# Substitutions in a minibinder against an ArnR1-like winged helix protein

A lysine at the start of a helix marks the binding site on this target, an ArnR1-like winged helix-turn-helix domain-containing protein from Nitrososphaerota. It offers a partner a positive charge, a long aliphatic stem and an accessible backbone, all beside a largely hydrophobic surface. The structures and binding outcomes described here are computed predictions, and none comes from an experiment.

Target sequence: MSSYYEPRTERHRSKVDIVYDILASAMGGGAKKTHILYKANISSTQVESYFSALLAHNLLEKAQDFEGNNVYRTTGKGMQFIECCEQMRSLIGLVMNNRRIDPISDFYAFDRR

Starting binder, 82 residues: MEEEEEEEEFEDEDVYRLYEAFRNFLKERAGNNPLFQLIDRFFEWIMDILEDLDDEDSLEEIIEVVELMKEVVDELLKQEAA

Predicted complex (target, then binder):
Amino acid sequence: MSSYYEPRTERHRSKVDIVYDILASAMGGGAKKTHILYKANISSTQVESYFSALLAHNLLEKAQDFEGNNVYRTTGKGMQFIECCEQMRSLIGLVMNNRRIDPISDFYAFDRR
Amino acid sequence: MEEEEEEEEFEDEDVYRLYEAFRNFLKERAGNNPLFQLIDRFFEWIMDILEDLDDEDSLEEIIEVVELMKEVVDELLKQEAA
């Protein structure tokens, strides 16, 4: 579930979903910027504004791995954001599924606009 | 056919008003309900992040998030009133 409106993942992700994917890719010991780009499926032009915002809000931090490579690592605050996103996704899924799923629509997310 | 294309996306000032209205809506209903507190925290984080993205689509997403969260809250209130 990488988009509000569509079960397909990569074409219609919200910016919040992109932030989540970046932070999830950089959990633990962190990851190189290029690895995060690949795992979160974002362009090199998008990456600068996202990383700048995440660093400014202390959700992501610059670090070095055991070998001294420059990496980006999700902070404790970033982990709290990930957990909040997961809880919200679960809540949204429960609430919207229980309202009356309309089988006429092929796209579950389209009914939520 | 009408030609009132002036209304489309909210301006920045309209988004801030929507944001404040939504936060007040949540504060009135937050009470002891932890789900409303979760929604408030989530919204606060999203506003901070989306405002810093140098992207005009961020304002559009804020509006969509507010509308979605309002639907979630309205549904939770229906369940709570039962």

That lysine is target K15, and the binder surrounds it with L50, L53, D55, S58 and E61. Binder helix 2 lays F42, W45 and I49 across a surface that includes target V16, V19, F81, C84 and M88, while helix 3 reaches target L91, I92 and V95. Each mutant is compared with the parent sequence, meaning the best design up to that point.

## D48→E/V65→I

D48→E/V65→I leaves predicted affinity essentially unchanged, and neither substitution is kept. Binder position 48 hydrogen-bonds to target H57 through its backbone, which glutamate can do as readily as aspartate. On helix 3, V65 rests against target Y4, whereas isoleucine only grazes target V16.

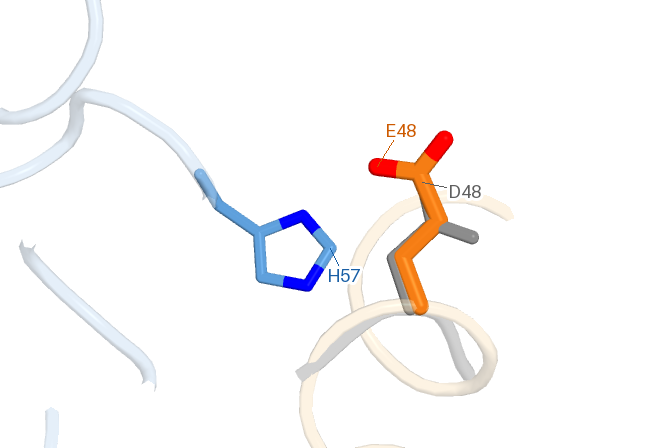
D48→E beside target H57, with the old side chain in gray, the new one in orange and the target in blue. Throughout, dashed lines are the polar contacts of just the one model drawn; the text counts only contacts that most of the models share.

## F42→L/D52→G

F42→L/D52→G, both in helix 2, brings a large predicted loss. In the parent sequence, F42 sits among target V16, C84, C85 and M88, and D52 hydrogen-bonds to target H57. The mutant cannot be placed reliably on the target. A smaller hydrophobe and a helix-loosening glycine could each contribute.

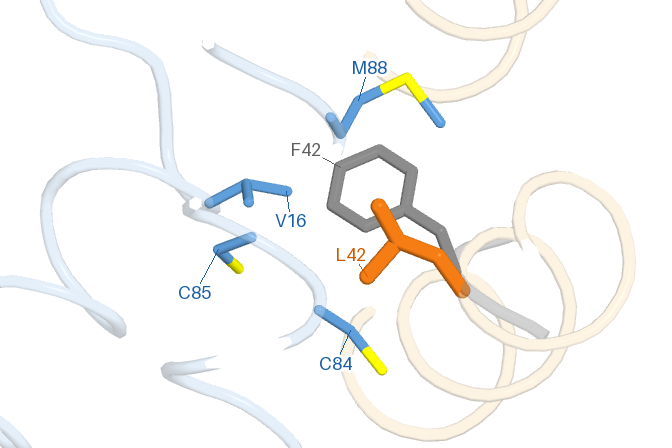
F42→L among target V16, C84, C85 and M88.

## R41→Q

R41→Q is predicted to strengthen binding and joins the parent sequence. The helix 2 arginine only brushes target Q80, and glutamine has no persistent contact. The binder shifts, bringing its F10 and V15 onto target P103 and its D14 onto target I104, while its L38 leaves target Q87 and M88. Local contacts do not explain the gain.

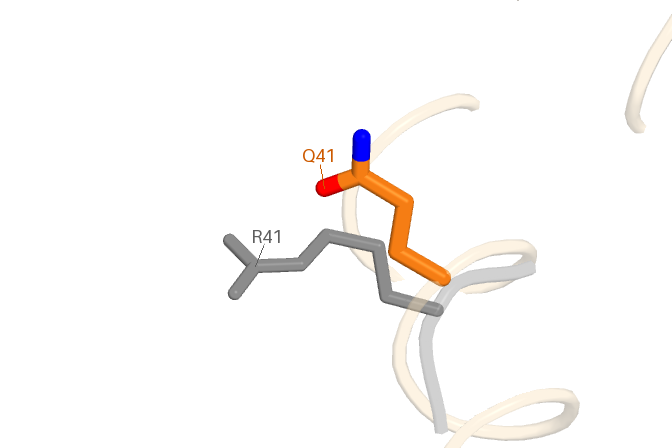
R41→Q, with the old binder laid onto the new pose and no target residue near enough to draw.

## D52→A

With D52→A, predicted affinity is much lower. Alanine still touches target A53 but cannot hydrogen-bond to target H57. The binder also moves and gives up its contacts with target P103 and I104, so the loss may reflect the rearrangement as well as the missing bond.

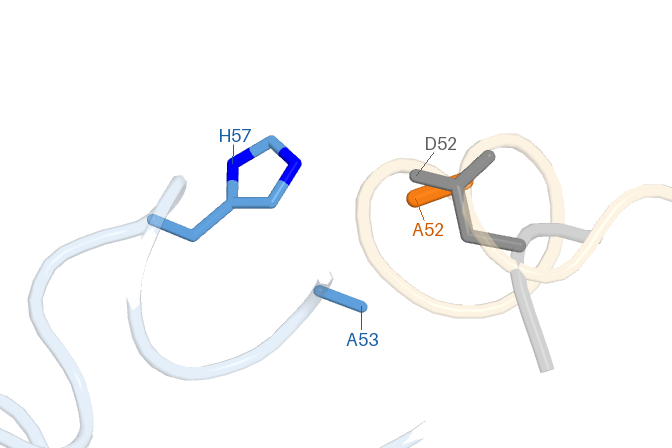
D52→A beside target A53 and H57.

## F42→Y

F42→Y is predicted to weaken binding. The ring stays against target C84, C85 and M88, trading F81 for V16 as the binder shifts away from target P103 and I104. A hydroxyl is probably costly in such nonpolar surroundings, where it would shed water without finding a good partner.

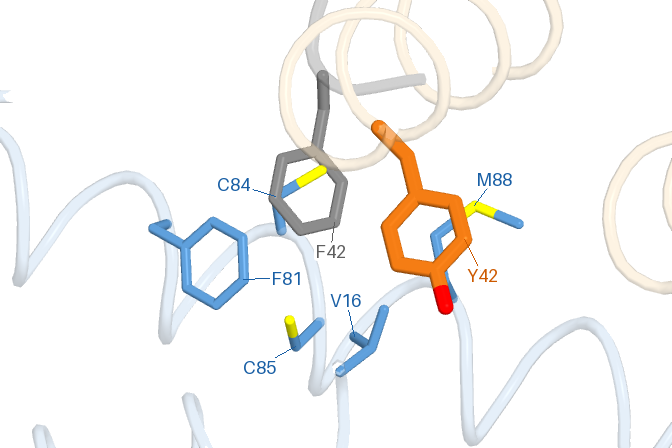
F42→Y among target V16, F81, C84, C85 and M88.

## F43→L/V72→L

F43→L/V72→L gives a predicted gain, and both substitutions are carried forward. On helix 3, V72 reaches only target I92, while leucine spans L91, I92 and V95. The binder resettles, leaving target P103 and I104 and placing its L35 on target L91 and its L38 on target Q87 and M88. Fuller hydrophobic packing is a plausible cause, although position 43, which has no lasting target contact, could act through the binder's own fold.

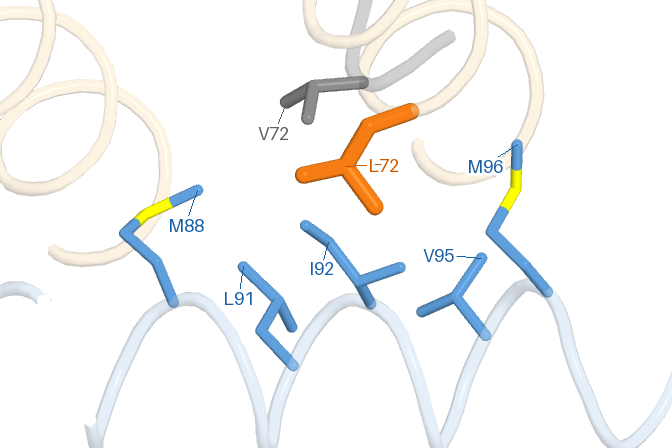
V72→L near target M88, L91, I92, V95 and M96, with the old binder laid onto the new pose.

## L59→D

Predicted affinity is lower with L59→D. Neither residue at this helix 3 position holds a contact with the target, so the interface offers no explanation. Aspartate is a poor helix former and may unsettle the binder itself.

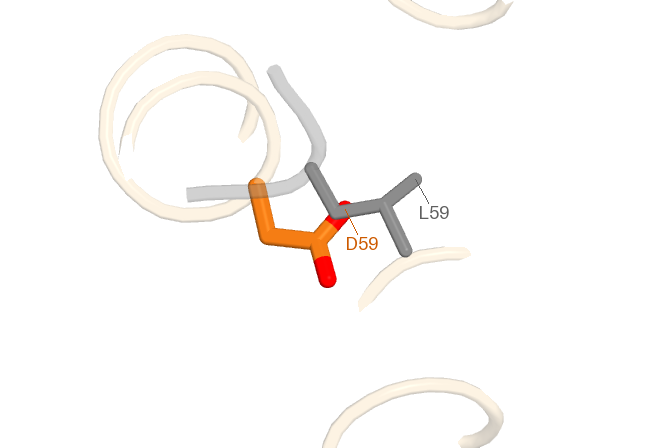
L59→D, with no target residue close enough to draw.

## E61→W/E71→Q

E61→W/E71→Q, both in helix 3, is predicted to weaken binding greatly. Binder E61 hydrogen-bonds to target S14 and the backbone of K15 and V16, as expected of a carboxylate capping the free amides at the start of a helix. Tryptophan lies against S14 and K15 without those bonds. The lost cap is the likelier cause, but binder position 71 also loosens its contact with target M96.

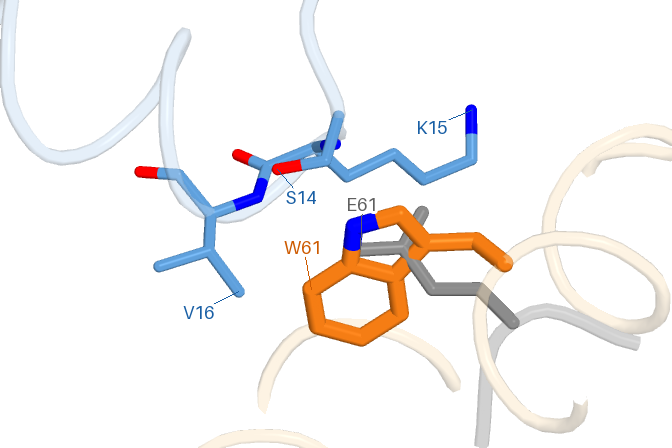
E61→W beside target S14, K15 and V16.

## F42→S

A large predicted loss follows from F42→S. Phenylalanine bridges target V16, C84 and M88, whereas serine reaches only M88. The small polar side chain presumably leaves a hollow in the middle of the hydrophobic interface.

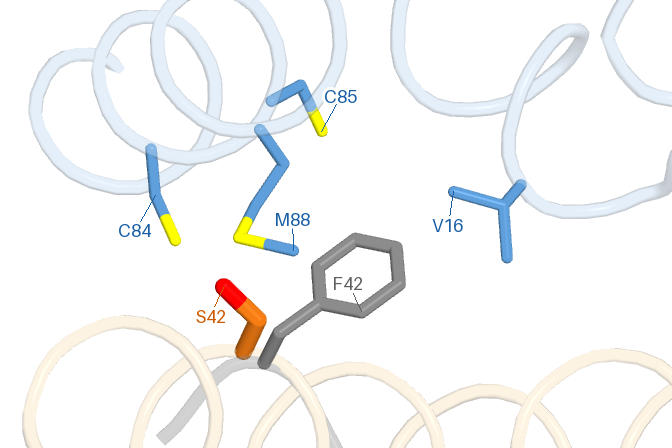
F42→S among target V16, C84, C85 and M88.

## W45→F

W45→F makes no appreciable difference to predicted affinity, so the parent sequence keeps tryptophan. Both rings lie on target Q80 and F81, and phenylalanine also meets K77 and C84. Touching more residues need not improve an interface, and either aromatic seems adequate here.

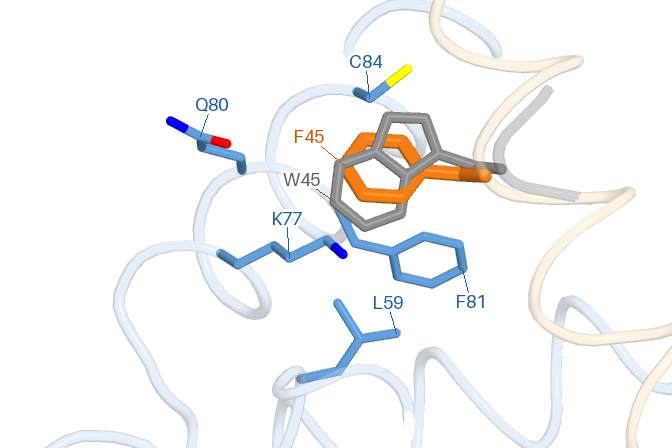
W45→F near target L59, K77, Q80, F81 and C84.

## W45→F/E60→D

Predicted binding holds level with W45→F/E60→D, and the pair is not adopted. Phenylalanine again adds target K77 and C84 to its neighbours. Binder position 60, on helix 3, keeps its charge and stays clear of the interface.

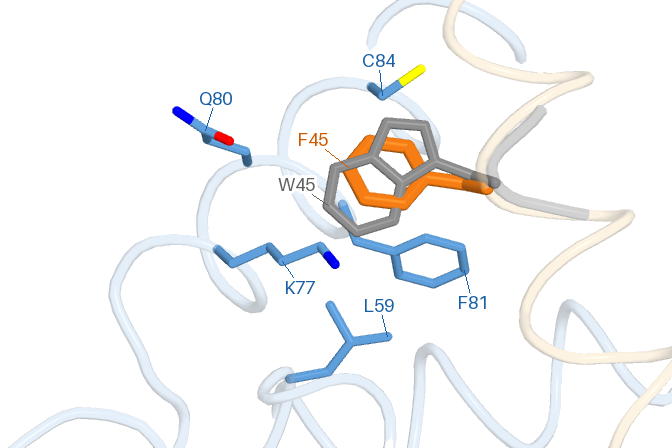
W45→F in this mutant, with target L59, K77, Q80, F81 and C84.

## D52→A on the F43→L/V72→L background

In the current parent sequence, D52→A leaves predicted affinity about the same and is not kept. Alanine touches target A53 and H57, but the hydrogen bonds to H57 from binder D52 and the D48 backbone both disappear. Given the large predicted loss earlier, the value of this aspartate appears to depend on background, perhaps because better packing elsewhere now holds the pose.

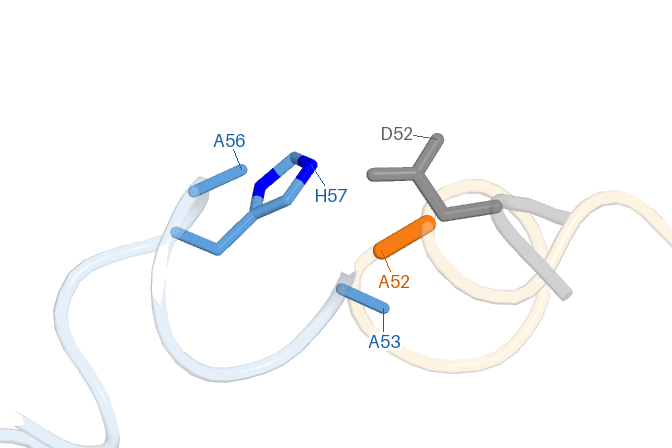
D52→A near target A53, A56 and H57.

## I49→F/S58→A

The I49→F/S58→A mutant has lower predicted affinity. Binder I49 fits against target V19, L59 and F81; phenylalanine keeps V19 but turns toward target Y50, A53 and L54. Binder position 58 stays on target K15. The ring may be too large for the isoleucine's niche, though the two substitutions are not separated.

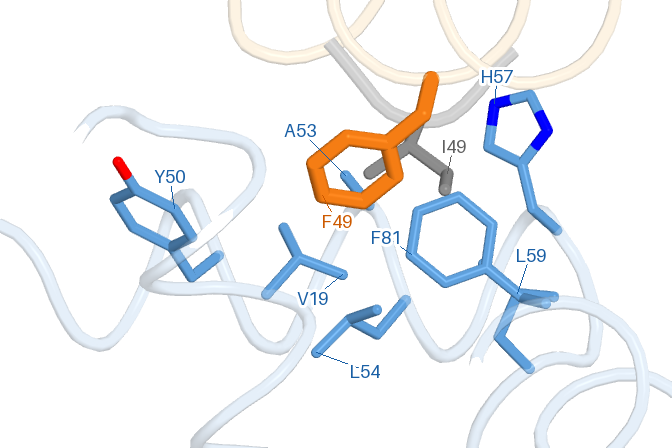
I49→F among target V19, Y50, A53, L54, H57, L59 and F81.

## E4→L/W45→F

E4→L/W45→F yields neither a predicted gain nor a loss, and the parent sequence stands. Binder position 4 lies in the N-terminal loop with no settled contact. Phenylalanine adds target L59, K77 and C84 to Q80 and F81, again without evident benefit.

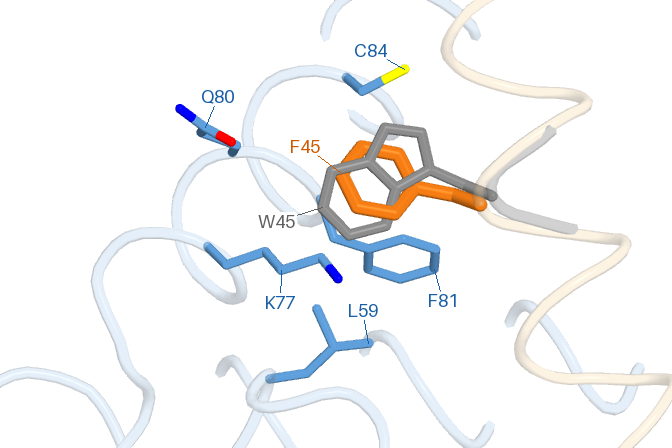
W45→F beside target L59, K77, Q80, F81 and C84.

## L35→Y/E61→F

L35→Y/E61→F produces a predicted loss. Binder position 35 stays on target L91. Phenylalanine at 61 covers target S14, K15 and V16 but cannot replace the glutamate's hydrogen bonds, and a new salt bridge from binder D57 to target K15 apparently fails to compensate. This again points to the cap, without clearing the tyrosine.

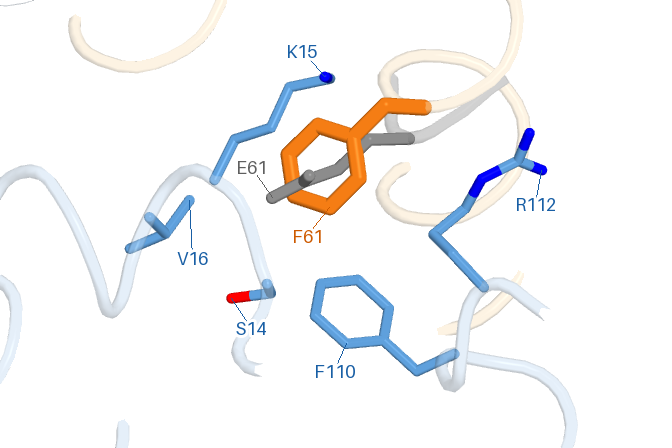
E61→F near target S14, K15, V16, F110 and R112.

## E8→R

Predicted affinity is much the same after E8→R, which is not retained. The pose shifts, but neither charge at this binder loop position finds a stable partner on the target.

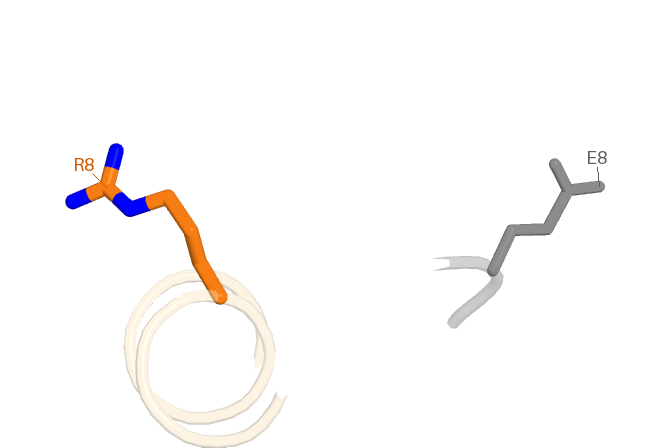
E8→R, with the old binder laid onto the new pose and no target residue within drawing range.

## L38→M/E75→L

Together, L38→M/E75→L are predicted to weaken binding. Methionine keeps target Q87 and M88 and adds C84. Leucine at 75 still touches target V95 and meets N98, but forfeits the salt bridge to target R99. Binder L35 and L72 also lose target L91 and I92, respectively, so either the missing charge pair or altered packing could be responsible.

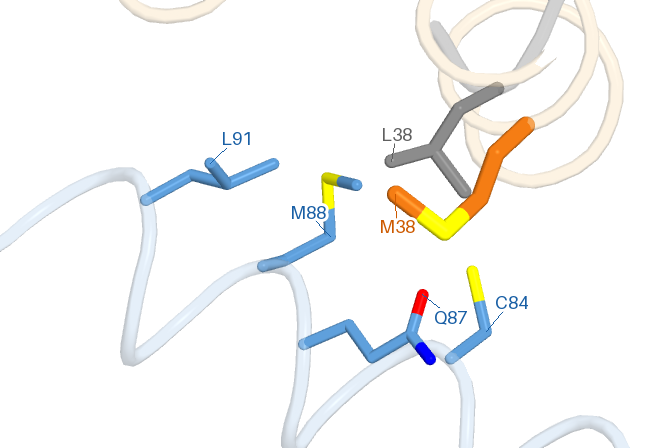
L38→M near target C84, Q87, M88 and L91.

## L50→I/E71→F

For L50→I/E71→F, predicted affinity is lower. Binder L50 leans on target K15, whereas isoleucine only skims K15 and V16, although binder D57 gains a salt bridge to the lysine. Binder position 71 stays on target M96. Poorer reach from the β-branched residue is one explanation, and replacing a charge with a ring at 71 is another.

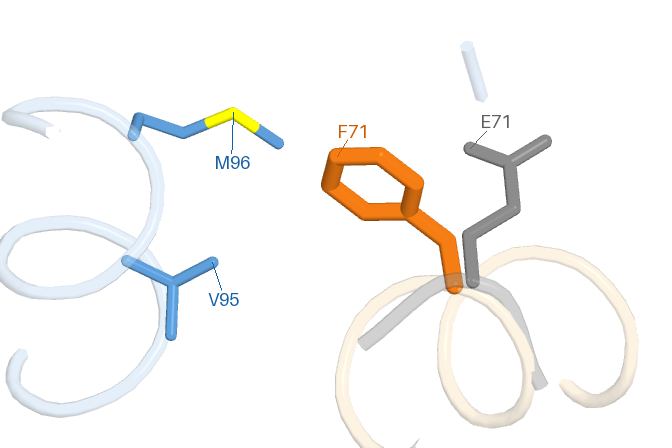
E71→F beside target V95 and M96, with the old binder laid onto the new pose.

## L50→V/S58→L

L50→V/S58→L carries a large predicted loss. Valine still contacts target K15, but leucine at 58 hardly meets the lysine that serine lay against. These modest contact changes do not fully explain the size of the loss. A shorter residue on helix 2 and a bulkier one on helix 3 may distort the binder around K15.

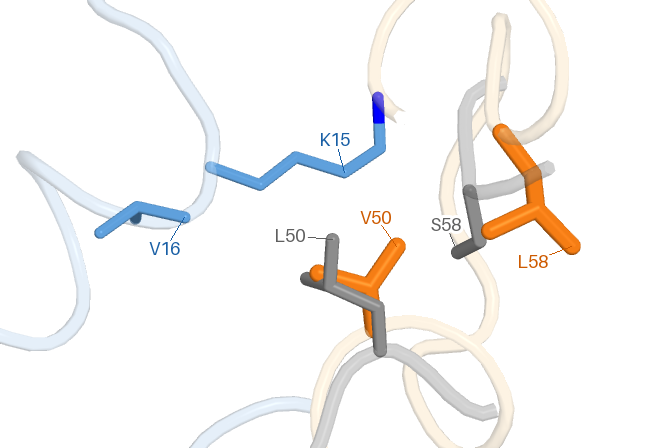
L50→V/S58→L beside target K15 and V16.

## The resulting design: R41→Q/F43→L/V72→L

The best design overall carries R41→Q/F43→L/V72→L. Its predicted affinity is much higher than that of the starting binder, and its interface is modelled with confidence.

Final sequence: MEEEEEEEEFEDEDVYRLYEAFRNFLKERAGNNPLFQLIDQFLEWIMDILEDLDDEDSLEEIIEVVELMKELVDELLKQEAA

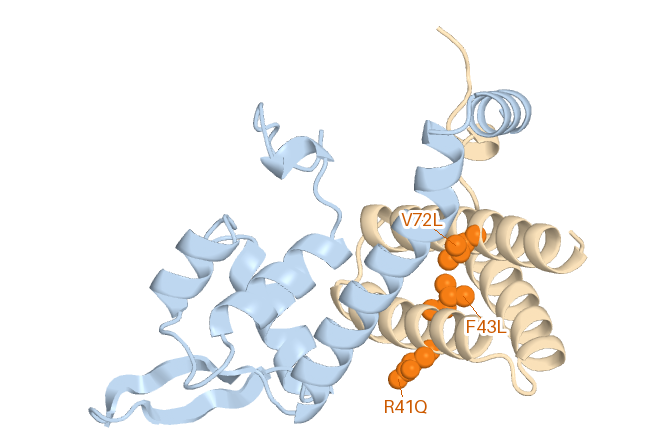
The whole final complex, with the target in pale blue, the binder in pale orange and the side chains that differ from the start as orange spheres.

## What this target wants from a binder

The predictions favor a closely fitted hydrophobic core. Binder position 42 prefers phenylalanine against target V16, C84 and M88, while position 45 accepts either tryptophan or phenylalanine over target Q80 and F81. Paired substitutions suggest isoleucine at binder position 49, against target V19, L59 and F81, and leucine at 72, across target L91, I92 and V95.

Around target K15, the favored arrangement has binder E61 capping the helix, L50 and a small residue at 58 alongside the lysine, and D55 pairing with its charge. At the far end, binder E75 pairs with target R99. These preferences also rest on paired substitutions, except for D55, which is never varied. Binder D52 is the safer choice opposite target H57, though its importance depends on background. Away from direct contact, glutamine is favored over arginine at binder position 41.

The predictions argue against serine or tyrosine at binder position 42 and aspartate at 59. More tentatively, they disfavor aromatic rings at 49 or 61, β-branched residues at 50, added bulk at 58 and removal of the charge at 75.